# A minibinder interface with a Helotiales spherulin 4-like protein

Target, a spherulin 4-like cell surface protein from Helotiales, possibly a single domain: MVLATSILIPLYLYPTKGAWTWVTNAIATYPSLPFTIIVNPDSGPGVLHEYPEDEYISGITNLTKYDNVKLLGYVDTRFMDKSTSEVDQEVETYKYWSTYTKANIAIDGIFFDDAVNEWTSASSGYMTDIASNAHALNLTVTFNPGTIADSEFFTIADKVVMIEDDYSAFTSRKGGSLNKIADTQQGQSSVIIYDFSGSQSQQDNTVNSIVASGVSEVYITTVEYTSQSKMWTQFVDAVNSAVGN

Starting minibinder, 94 residues: MDFRRRFFRRLLFRRLFGEDDEIFQVIFDLLFGGGTPADQDEALEQFEQQRPEFNRRIRPVMRQLPPEEREELHDFQFQLRFRFRRYRRRFFRR

In silico complex, binder last:
């Protein structure tokens, strides 16, 4: 069996000088390990139809030089409270970055946050609309409901974040949420654990369990998404080992 | 919590919105309010309703701010959105 789990990083840290070095160091250390990085300038791309700020241009340029990196642009759907027109304009703004001539700051896909997890007549229309627009722009689609989502979303998205829990919540279910990810969904599912409070051995075991489940992407951090995990190098090493690299 | 960071944010937001502005008052309550968890949840809901206006007022001036102020705005927005998302998700089926 080929284990193909990669790392998904919500990089919601402003790219002041040196701020993203811990990410680029890991990417360079493990050229065979895929990394997907979510950039989030302003709960979205920032000013519509413009290029991002110089700090983001520099930070993104430092990421796009690596072959094992995919970039996702963050878009908040606000549980459908943001209109599809507004969402589509933000997606189109990320695509506009591909026209920047001074450096490669192109975005590969969209991370649609605060997504609903239930497939209804309303949500199916909304989510199909925004996914179709991103795909028409040749951008991949990731939905983050942060919880077990209805199977229909997998027919319109490339990835779905099926677990986004703090470590305490994750362990209290004893793998129950992980077991709710169907075999056919595992290759399109992502798992995020924040506020990890365990030992290095517990992080290793958690990584091994997640990789063994066949899910596509994992992130475990001792903090949230605006700073480096205190166990970051151990996490990356654990994923690399678990996937057999 | 870094007390210097909260004080820095207070001065920044007072400058951007004014002390009598409803958005500043909600921000102040979130930075310095000591109330119950329910009071904090109410303040989060109030800010979520104000967030589109906050963004409308911040986006045009973003490029004119020093990098350290842009960093604080970014971190503040994420912290509040993360807290609101956790609050809202308590009502999701899991």
């Amino acid at each position: 069996m080929v284990l193909a789990t990669s790392i998904l990083i919500p990089l919601y840290l402003y790219p002041t000088k040196g701020a993203w070095t811990w990410v680029t160091n890991a990417i360079a250390t493990y050229p065979s390990l895929p990394f997907t990085i979510i950039v989030n300038p302003d709960s979205g791309p920032g000013v519509l139809h413009e290029y991002p700020e110089d700090e983001y241009i520099s930070g993104i340029t430092n990421l796009t030089k690596y072959d094992n990196v995919k970039l996702l642009g963050y878009v908040d759907t606000r549980f459908m409270d943001k209109s599809t027109s507004e969402v589509d304009q933000e997606v189109e703004t990320y695509k506009y970055w591909s026209t920047y001539t001074k450096a490669n700051i192109a975005i590969d896909g969209i991370f649609f946050d605060d997504a609903v997890n239930e497939w209804t007549s309303a949500s199916s229309g909304y989510m199909t609309d925004i996914a179709s627009n991103a795909h028409a722009l040749n951008l991949t689609v990731t939905f983050n409901p942060g919880t077990i989502a209805d199977s229909e979303f997998f027919t319109i998205a490339d990835k779905v974040v099926m677990i986004e829990d703090d470590y305490s919540a994750f362990t209290s279910r004893k793998g129950g949420s992980l077991n709710k990810i169907a075999d056919t969904q595992q290759g399109q599912s992502s798992v995020i654990i924040y506020d990890f409070s365990g030992s290095q051995s517990q992080q290793d075991n958690t990584v091994n369990s997640i990789v063994a489940s066949g899910v596509s992407e994992v992130y475990i951090t001792t903090v949230e998404y605006t700073s480096q995990s205190k166990m970051w190098t151990q996490f990356v090493d654990a994923v690399n080992s678990a996937v057999g690299n | 919590m870094d007390f210097r960071r909260r004080f820095f944010r207070r001065l920044l937001f007072r400058r951007l919105f004014g002390e009598d502005d409803e958005i500043f008052q909600v921000i102040f309550d979130l930075l310095f309010g000591g109330g119950t968890p329910a009071d904090q949840d109410e303040a989060l809901e109030q800010f979520e309703q104000q967030r589109p206006e906050f963004n409308r007022r911040i986006r045009p001036v973003m490029r004119q701010l020093p990098p350290e102020e842009r960093e604080e705005l970014h971190d503040f927005q994420f912290q509040l959105r993360f807290r609101f998302r956790r609050y809202r998700r308590r009502f999701f089926r899991r």

The target site combined aromatic residues (Tyr12, Tyr14, Phe79, Tyr194, Tyr225), acidic residues (Asp42, Asp76, Asp113, Glu164) and the basic Arg78. The binder met it with helices 3 and 4 and its C-terminal tail. All structures and binding outcomes here were computed, and none was measured.

## The tail and the flanks of helices 3 and 4

Glutamine in place of the binder's Arg94 was predicted to be neutral. The arginine had formed a salt bridge with target Asp165 while lying near the like-charged Arg173, whereas glutamine made no lasting contact. Attraction and repulsion may have offset each other. The starting design remained the current lead.

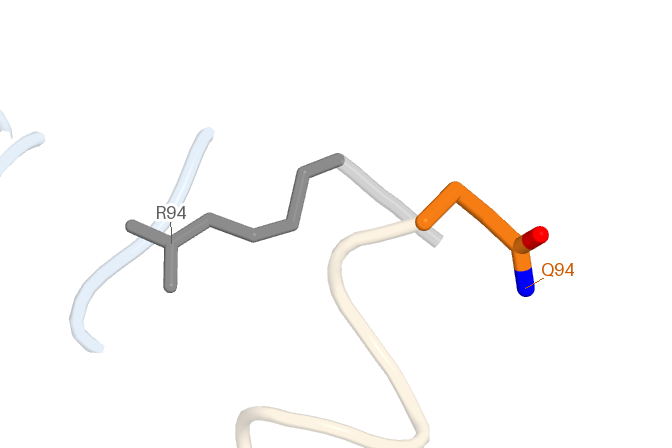
Glutamine (orange) in place of Arg94 (gray), with the old binder overlaid on the new pose and no target residue (otherwise blue) near enough to draw. In every panel, a dashed line is a polar contact in that particular model; the text follows the consensus of the predictions, so the two can differ.

Tyrosines in place of both Pro52 in helix 3 and Arg88 in helix 4 ranked lower. Proline had grazed target Arg78, and arginine had rested against target Phe79. The variant could not be placed reliably on the target, and the effects of the two changes could not be separated.

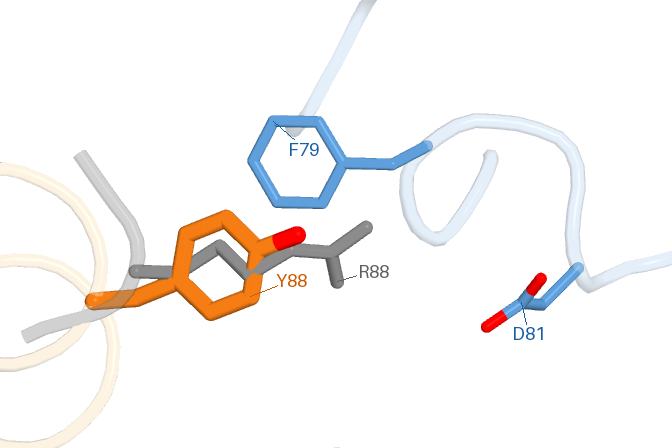
Tyrosine in place of Arg88, with target Phe79 and Asp81.

Methionine in place of Arg88 scored level with the current lead. It did not maintain the packing against target Phe79, which suggested that this contact was dispensable.

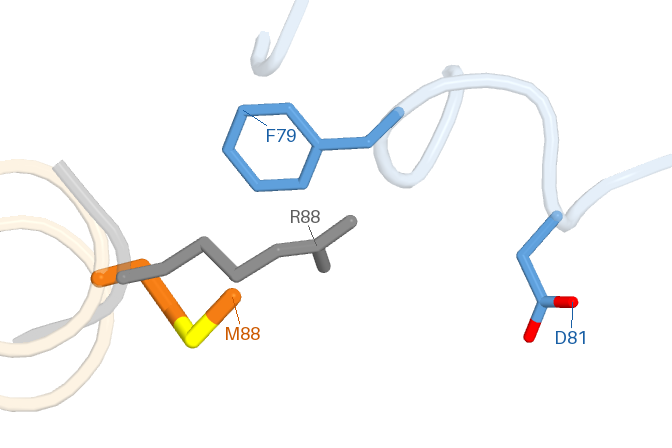
Methionine in place of Arg88, with target Phe79 and Asp81.

Alanine in place of Asp75 in helix 4 was computed to be favorable, and the variant became the current lead. Aspartate had only brushed target Thr226, while alanine packed against it. A methyl group plausibly suited this spot better than a carboxylate, which is costly to strip of water, although contacts also shifted around binder Arg59, Met62, Arg63 and Arg70.

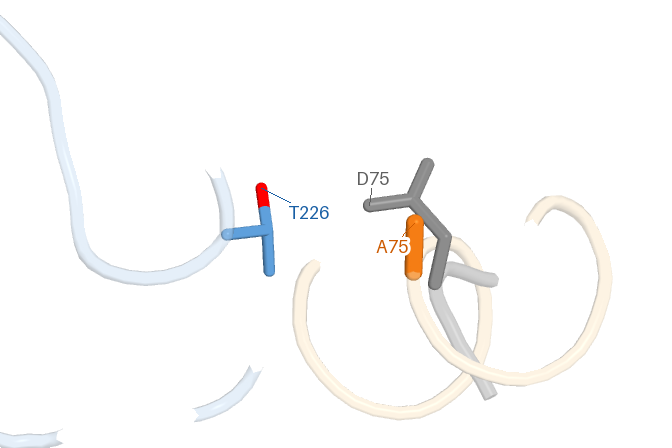
Alanine in place of Asp75, with target Thr226.

Arginine in place of Glu45 in helix 3 was predicted to be deleterious. Neither residue engaged the target consistently, so direct contacts did not explain the result. Elsewhere, binder Arg86 gained salt bridges, while binder Glu48 and Glu71 lost hydrogen bonds to target Arg78 and Thr16, respectively.

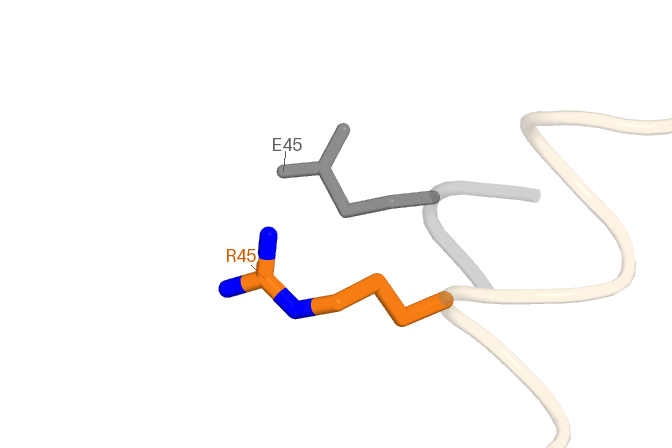
Arginine in place of Glu45, with no target residue near enough to draw.

Alanine in place of Arg88, together with tyrosine in place of Arg89, scored below the current lead. The binding orientation became uncertain. Arg89 had hydrogen-bonded to the backbone of target Pro145 and paired with target Glu164, a charge interaction that tyrosine cannot supply. Because Arg88 had tolerated methionine, Arg89 was the likelier source of the decline, though it was not changed alone.

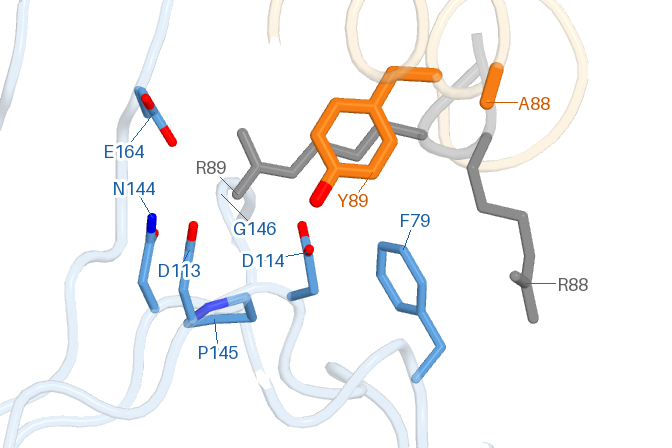
Alanine and tyrosine in place of Arg88 and Arg89, with target residues including Phe79, Pro145 and Glu164.

Aspartate in place of Glu48 in helix 3, combined with histidine in place of Pro67 in helix 4, was computed to be unfavorable. The shorter acid kept the backbone hydrogen bond and salt bridge to target Arg78 but lay close to target Asp81. Histidine packed against target Thr16 and Glu55 and hydrogen-bonded to the latter, where proline had only skimmed Thr16. Repulsion from Asp81 may have outweighed these gains, but neither change was isolated.

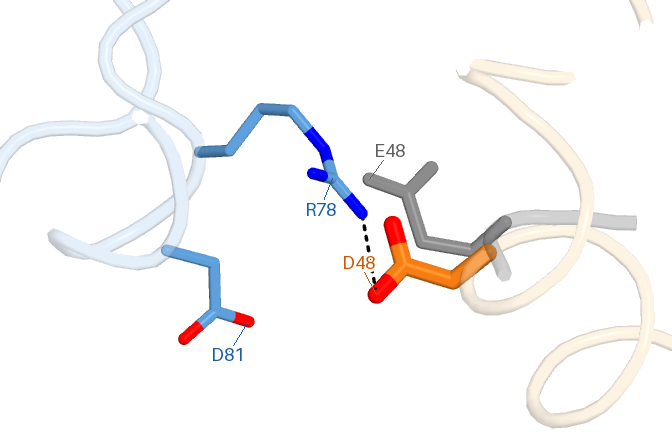
Aspartate in place of Glu48, with target Arg78 and Asp81.

Lysine in place of Arg93 in the tail left the ranking essentially unchanged. Salt bridges to target Glu118 and Asp150 disappeared, as did a backbone hydrogen bond to target Asn117. Such pairings on a probably flexible tail appeared to contribute little.

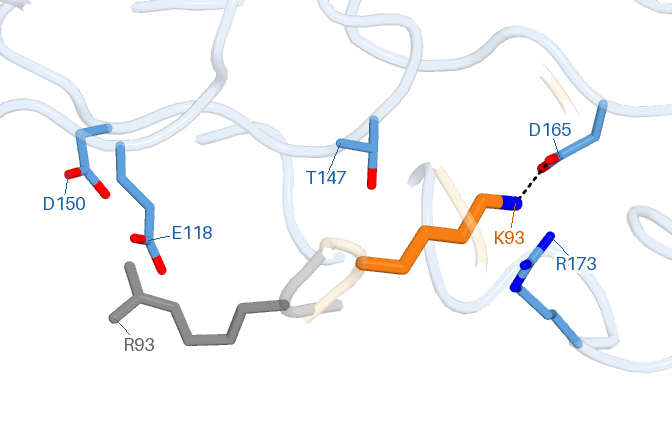
Lysine in place of Arg93, with target residues including Glu118 and Asp150.

## Helix 3 and the target's Arg78 loop

Asparagine in place of Pro52 ranked far lower. Proline had packed against target Arg78 in the current lead, and the variant had no dependable binding geometry. Since the earlier variant with tyrosine here had also declined, the compact, rigid ring may have been needed for both packing and local helix shape.

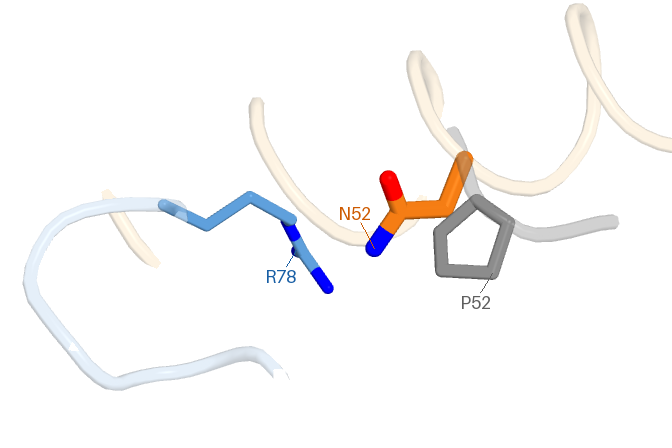
Asparagine in place of Pro52, overlaid on the earlier design's pose, with target Arg78.

Glycine in place of Glu48, paired with glutamate in place of Arg51, was predicted to be beneficial, and both changes entered the current lead. Glycine gave up the salt bridge to target Arg78 but kept the backbone hydrogen bond. Arg51 had paired with target Asp76 while pressing against the like-charged Arg78; glutamate reversed this, pairing with Arg78 and lying near Asp76. Complementing Arg78 may have mattered more, although the gain could be assigned only to the pair.

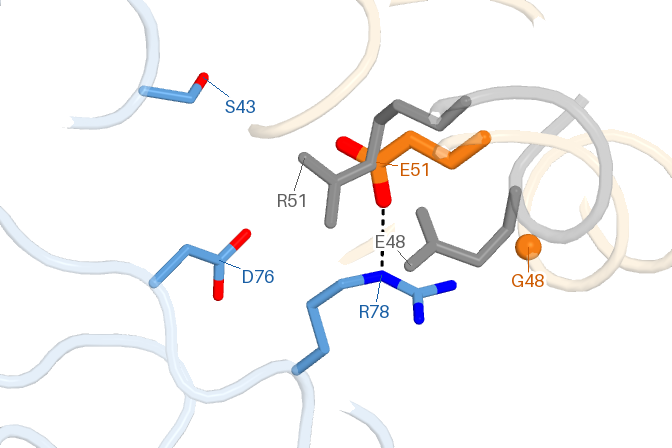
Glycine and glutamate in place of Glu48 and Arg51, with target Ser43, Asp76 and Arg78.

## The aromatic patches and the periphery

Valine in place of Pro67, with isoleucine in place of Phe82 in helix 4, scored far below the current lead. Valine packed against target Thr16, which proline had touched only lightly. Phenylalanine had lain against target Tyr194, Glu224 and Tyr225, whereas isoleucine scarcely reached Tyr194 and Glu164. Binder His74 also lost its packing against target Tyr12 and Tyr14. Removing the aromatic ring was a plausible cause, but both variants lacking Pro67 had ranked lower, so that change remained suspect too.

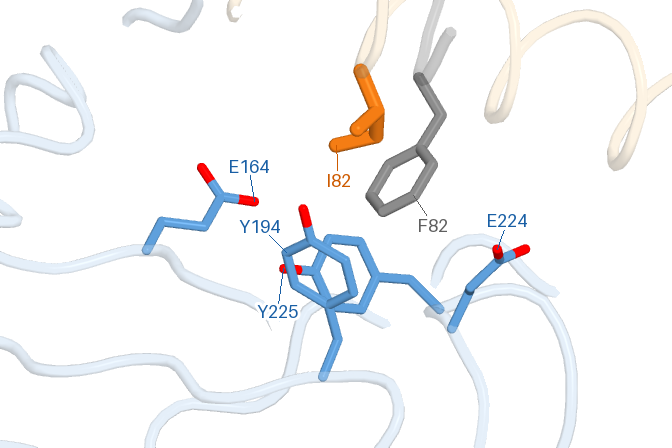
Isoleucine in place of Phe82, with target Glu164, Tyr194, Glu224 and Tyr225.

Lysine in place of Arg63 in helix 3 made no appreciable difference to the ranking. Both side chains grazed target Val47, and lysine also brushed target Glu53, consistent with a peripheral role.

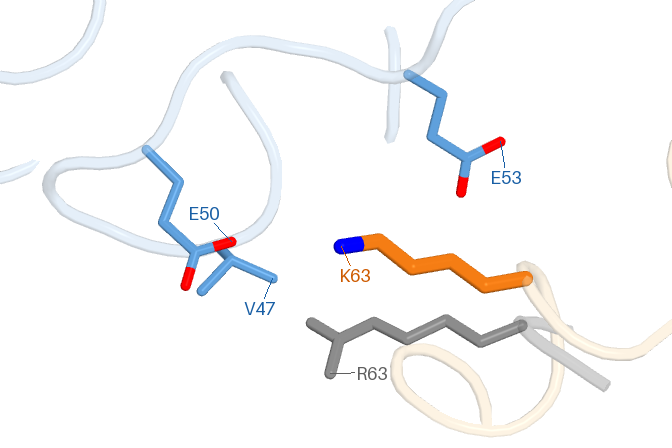
Lysine in place of Arg63, with target Val47, Glu50 and Glu53.

Alanine in place of Pro37 in helix 3 was predicted to be neutral. Neither residue made a persistent contact with the target.

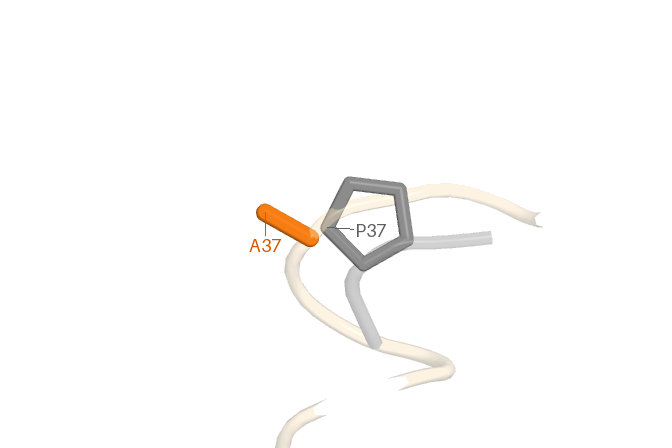
Alanine in place of Pro37, with no target residue near enough to draw.

Glutamate in place of Arg94 ranked alongside the current lead. Arginine had by then only glancing contact with target Thr147 and Lys180, while glutamate formed a salt bridge with target Arg173. As with glutamine, the terminal position seemed indifferent to charge.

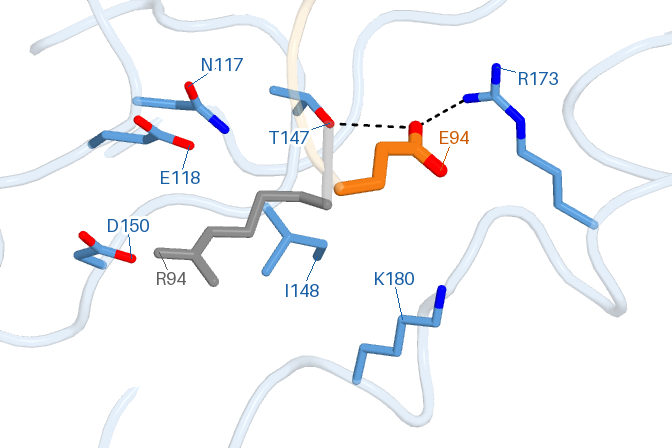
Glutamate in place of Arg94, with target residues including Thr147, Arg173 and Lys180.

## Helix 4 across the site

Phenylalanine in place of Arg86 was computed to be unfavorable. The ring preserved packing against target Tyr194 and added contact with target Glu164. A nonpolar group probably suited these acidic surroundings less well than a flexible, positively charged one.

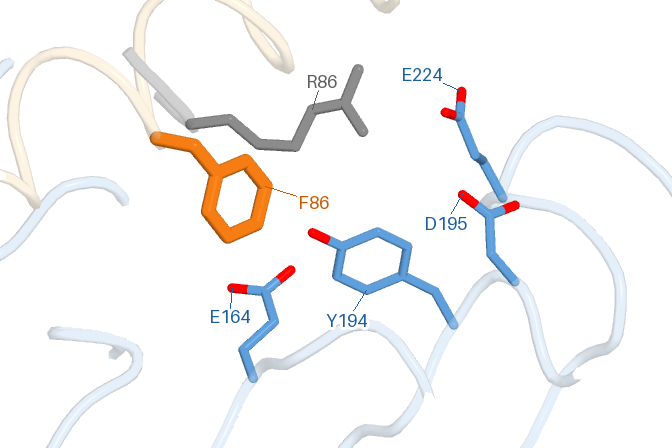
Phenylalanine in place of Arg86, with target Glu164, Tyr194, Asp195 and Glu224.

Valine in place of Phe78 ranked far higher, and this variant became the current lead. Both side chains packed against target Tyr12 and Thr226. With valine, binder His74 gained packing against target Leu13 and binder Arg86 gained a hydrogen bond to target Tyr194, although binder Arg85 lost its salt bridge to target Glu164. The smaller side chain may have let the helix seat more closely.

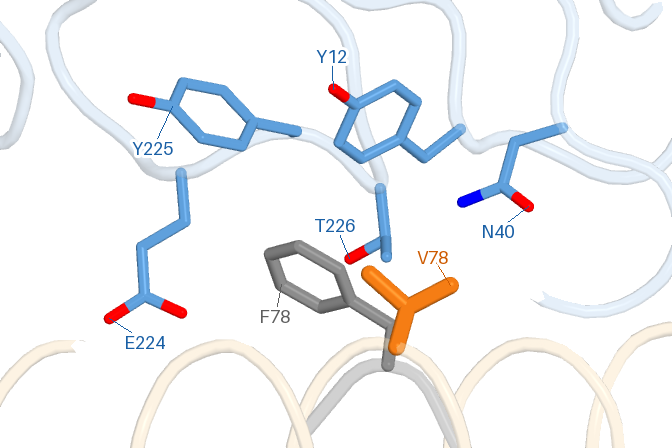
Valine in place of Phe78, with target Tyr12, Asn40, Glu224, Tyr225 and Thr226.

Glutamate in place of Arg81 scored about the same as the current lead and was not retained. Arginine had paired with target Asp76 and Asp114 while lying near target Arg78. Glutamate hydrogen-bonded to target Ser43 but sat close to Asp76. Each charge thus met some repulsion, and added packing by binder Arg63, Ala75 and Gln77 may have compensated for the lost salt bridges.

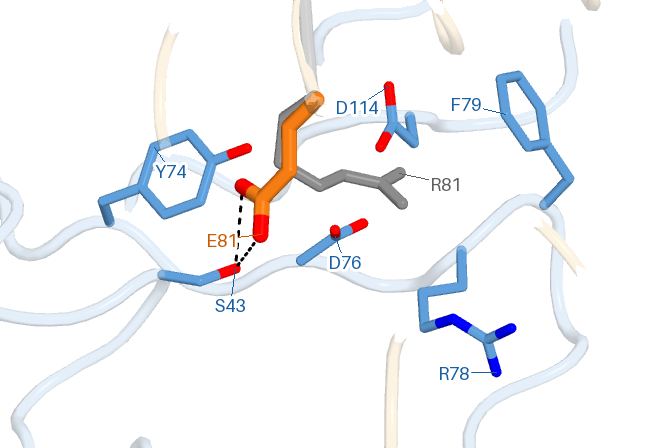
Glutamate in place of Arg81, with target residues including Ser43, Asp76, Arg78 and Asp114.

## The complete interface

The best design carried Gly48, Glu51, Ala75 and Val78. It ranked far above the starting design, and its interface was predicted with confidence.

Final minibinder: MDFRRRFFRRLLFRRLFGEDDEIFQVIFDLLFGGGTPADQDEALEQFGQQEPEFNRRIRPVMRQLPPEEREELHAFQVQLRFRFRRYRRRFFRR

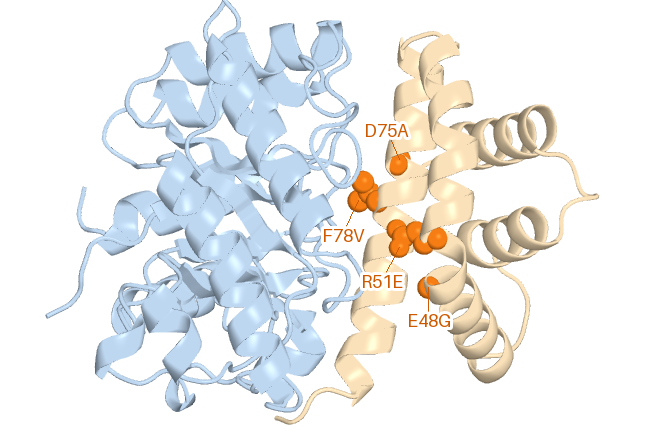
The final complex, with the target pale blue, the binder pale orange and side chains that differ from the start as orange spheres.

The predictions favored small nonpolar side chains at binder positions 75 and 78, facing target Thr226 and, for position 78, Tyr12. Around target Arg78, they favored binder Pro52 and the combination of Gly48 with an acidic residue at position 51. Binder His74 and Phe82 covered the target's tyrosine patches, while binder Arg85, Arg86 and Arg89 supplied positive charge around target Asp113, Tyr194 and Glu164. Of these last five positions, only 86 was changed alone. Binder positions 37, 63, 81, 88, 93 and 94 tolerated the single changes tried, without predicted gain.

The predictions argued against aspartate at binder position 75, phenylalanine at 78 or 86, arginine at 45 and replacement of Pro52. Paired changes also suggested caution in replacing Pro67, Phe82 or Arg89. Overall, the modelled target favored closely fitting side chains along helix 4 over added bulk or extra salt bridges at the tail.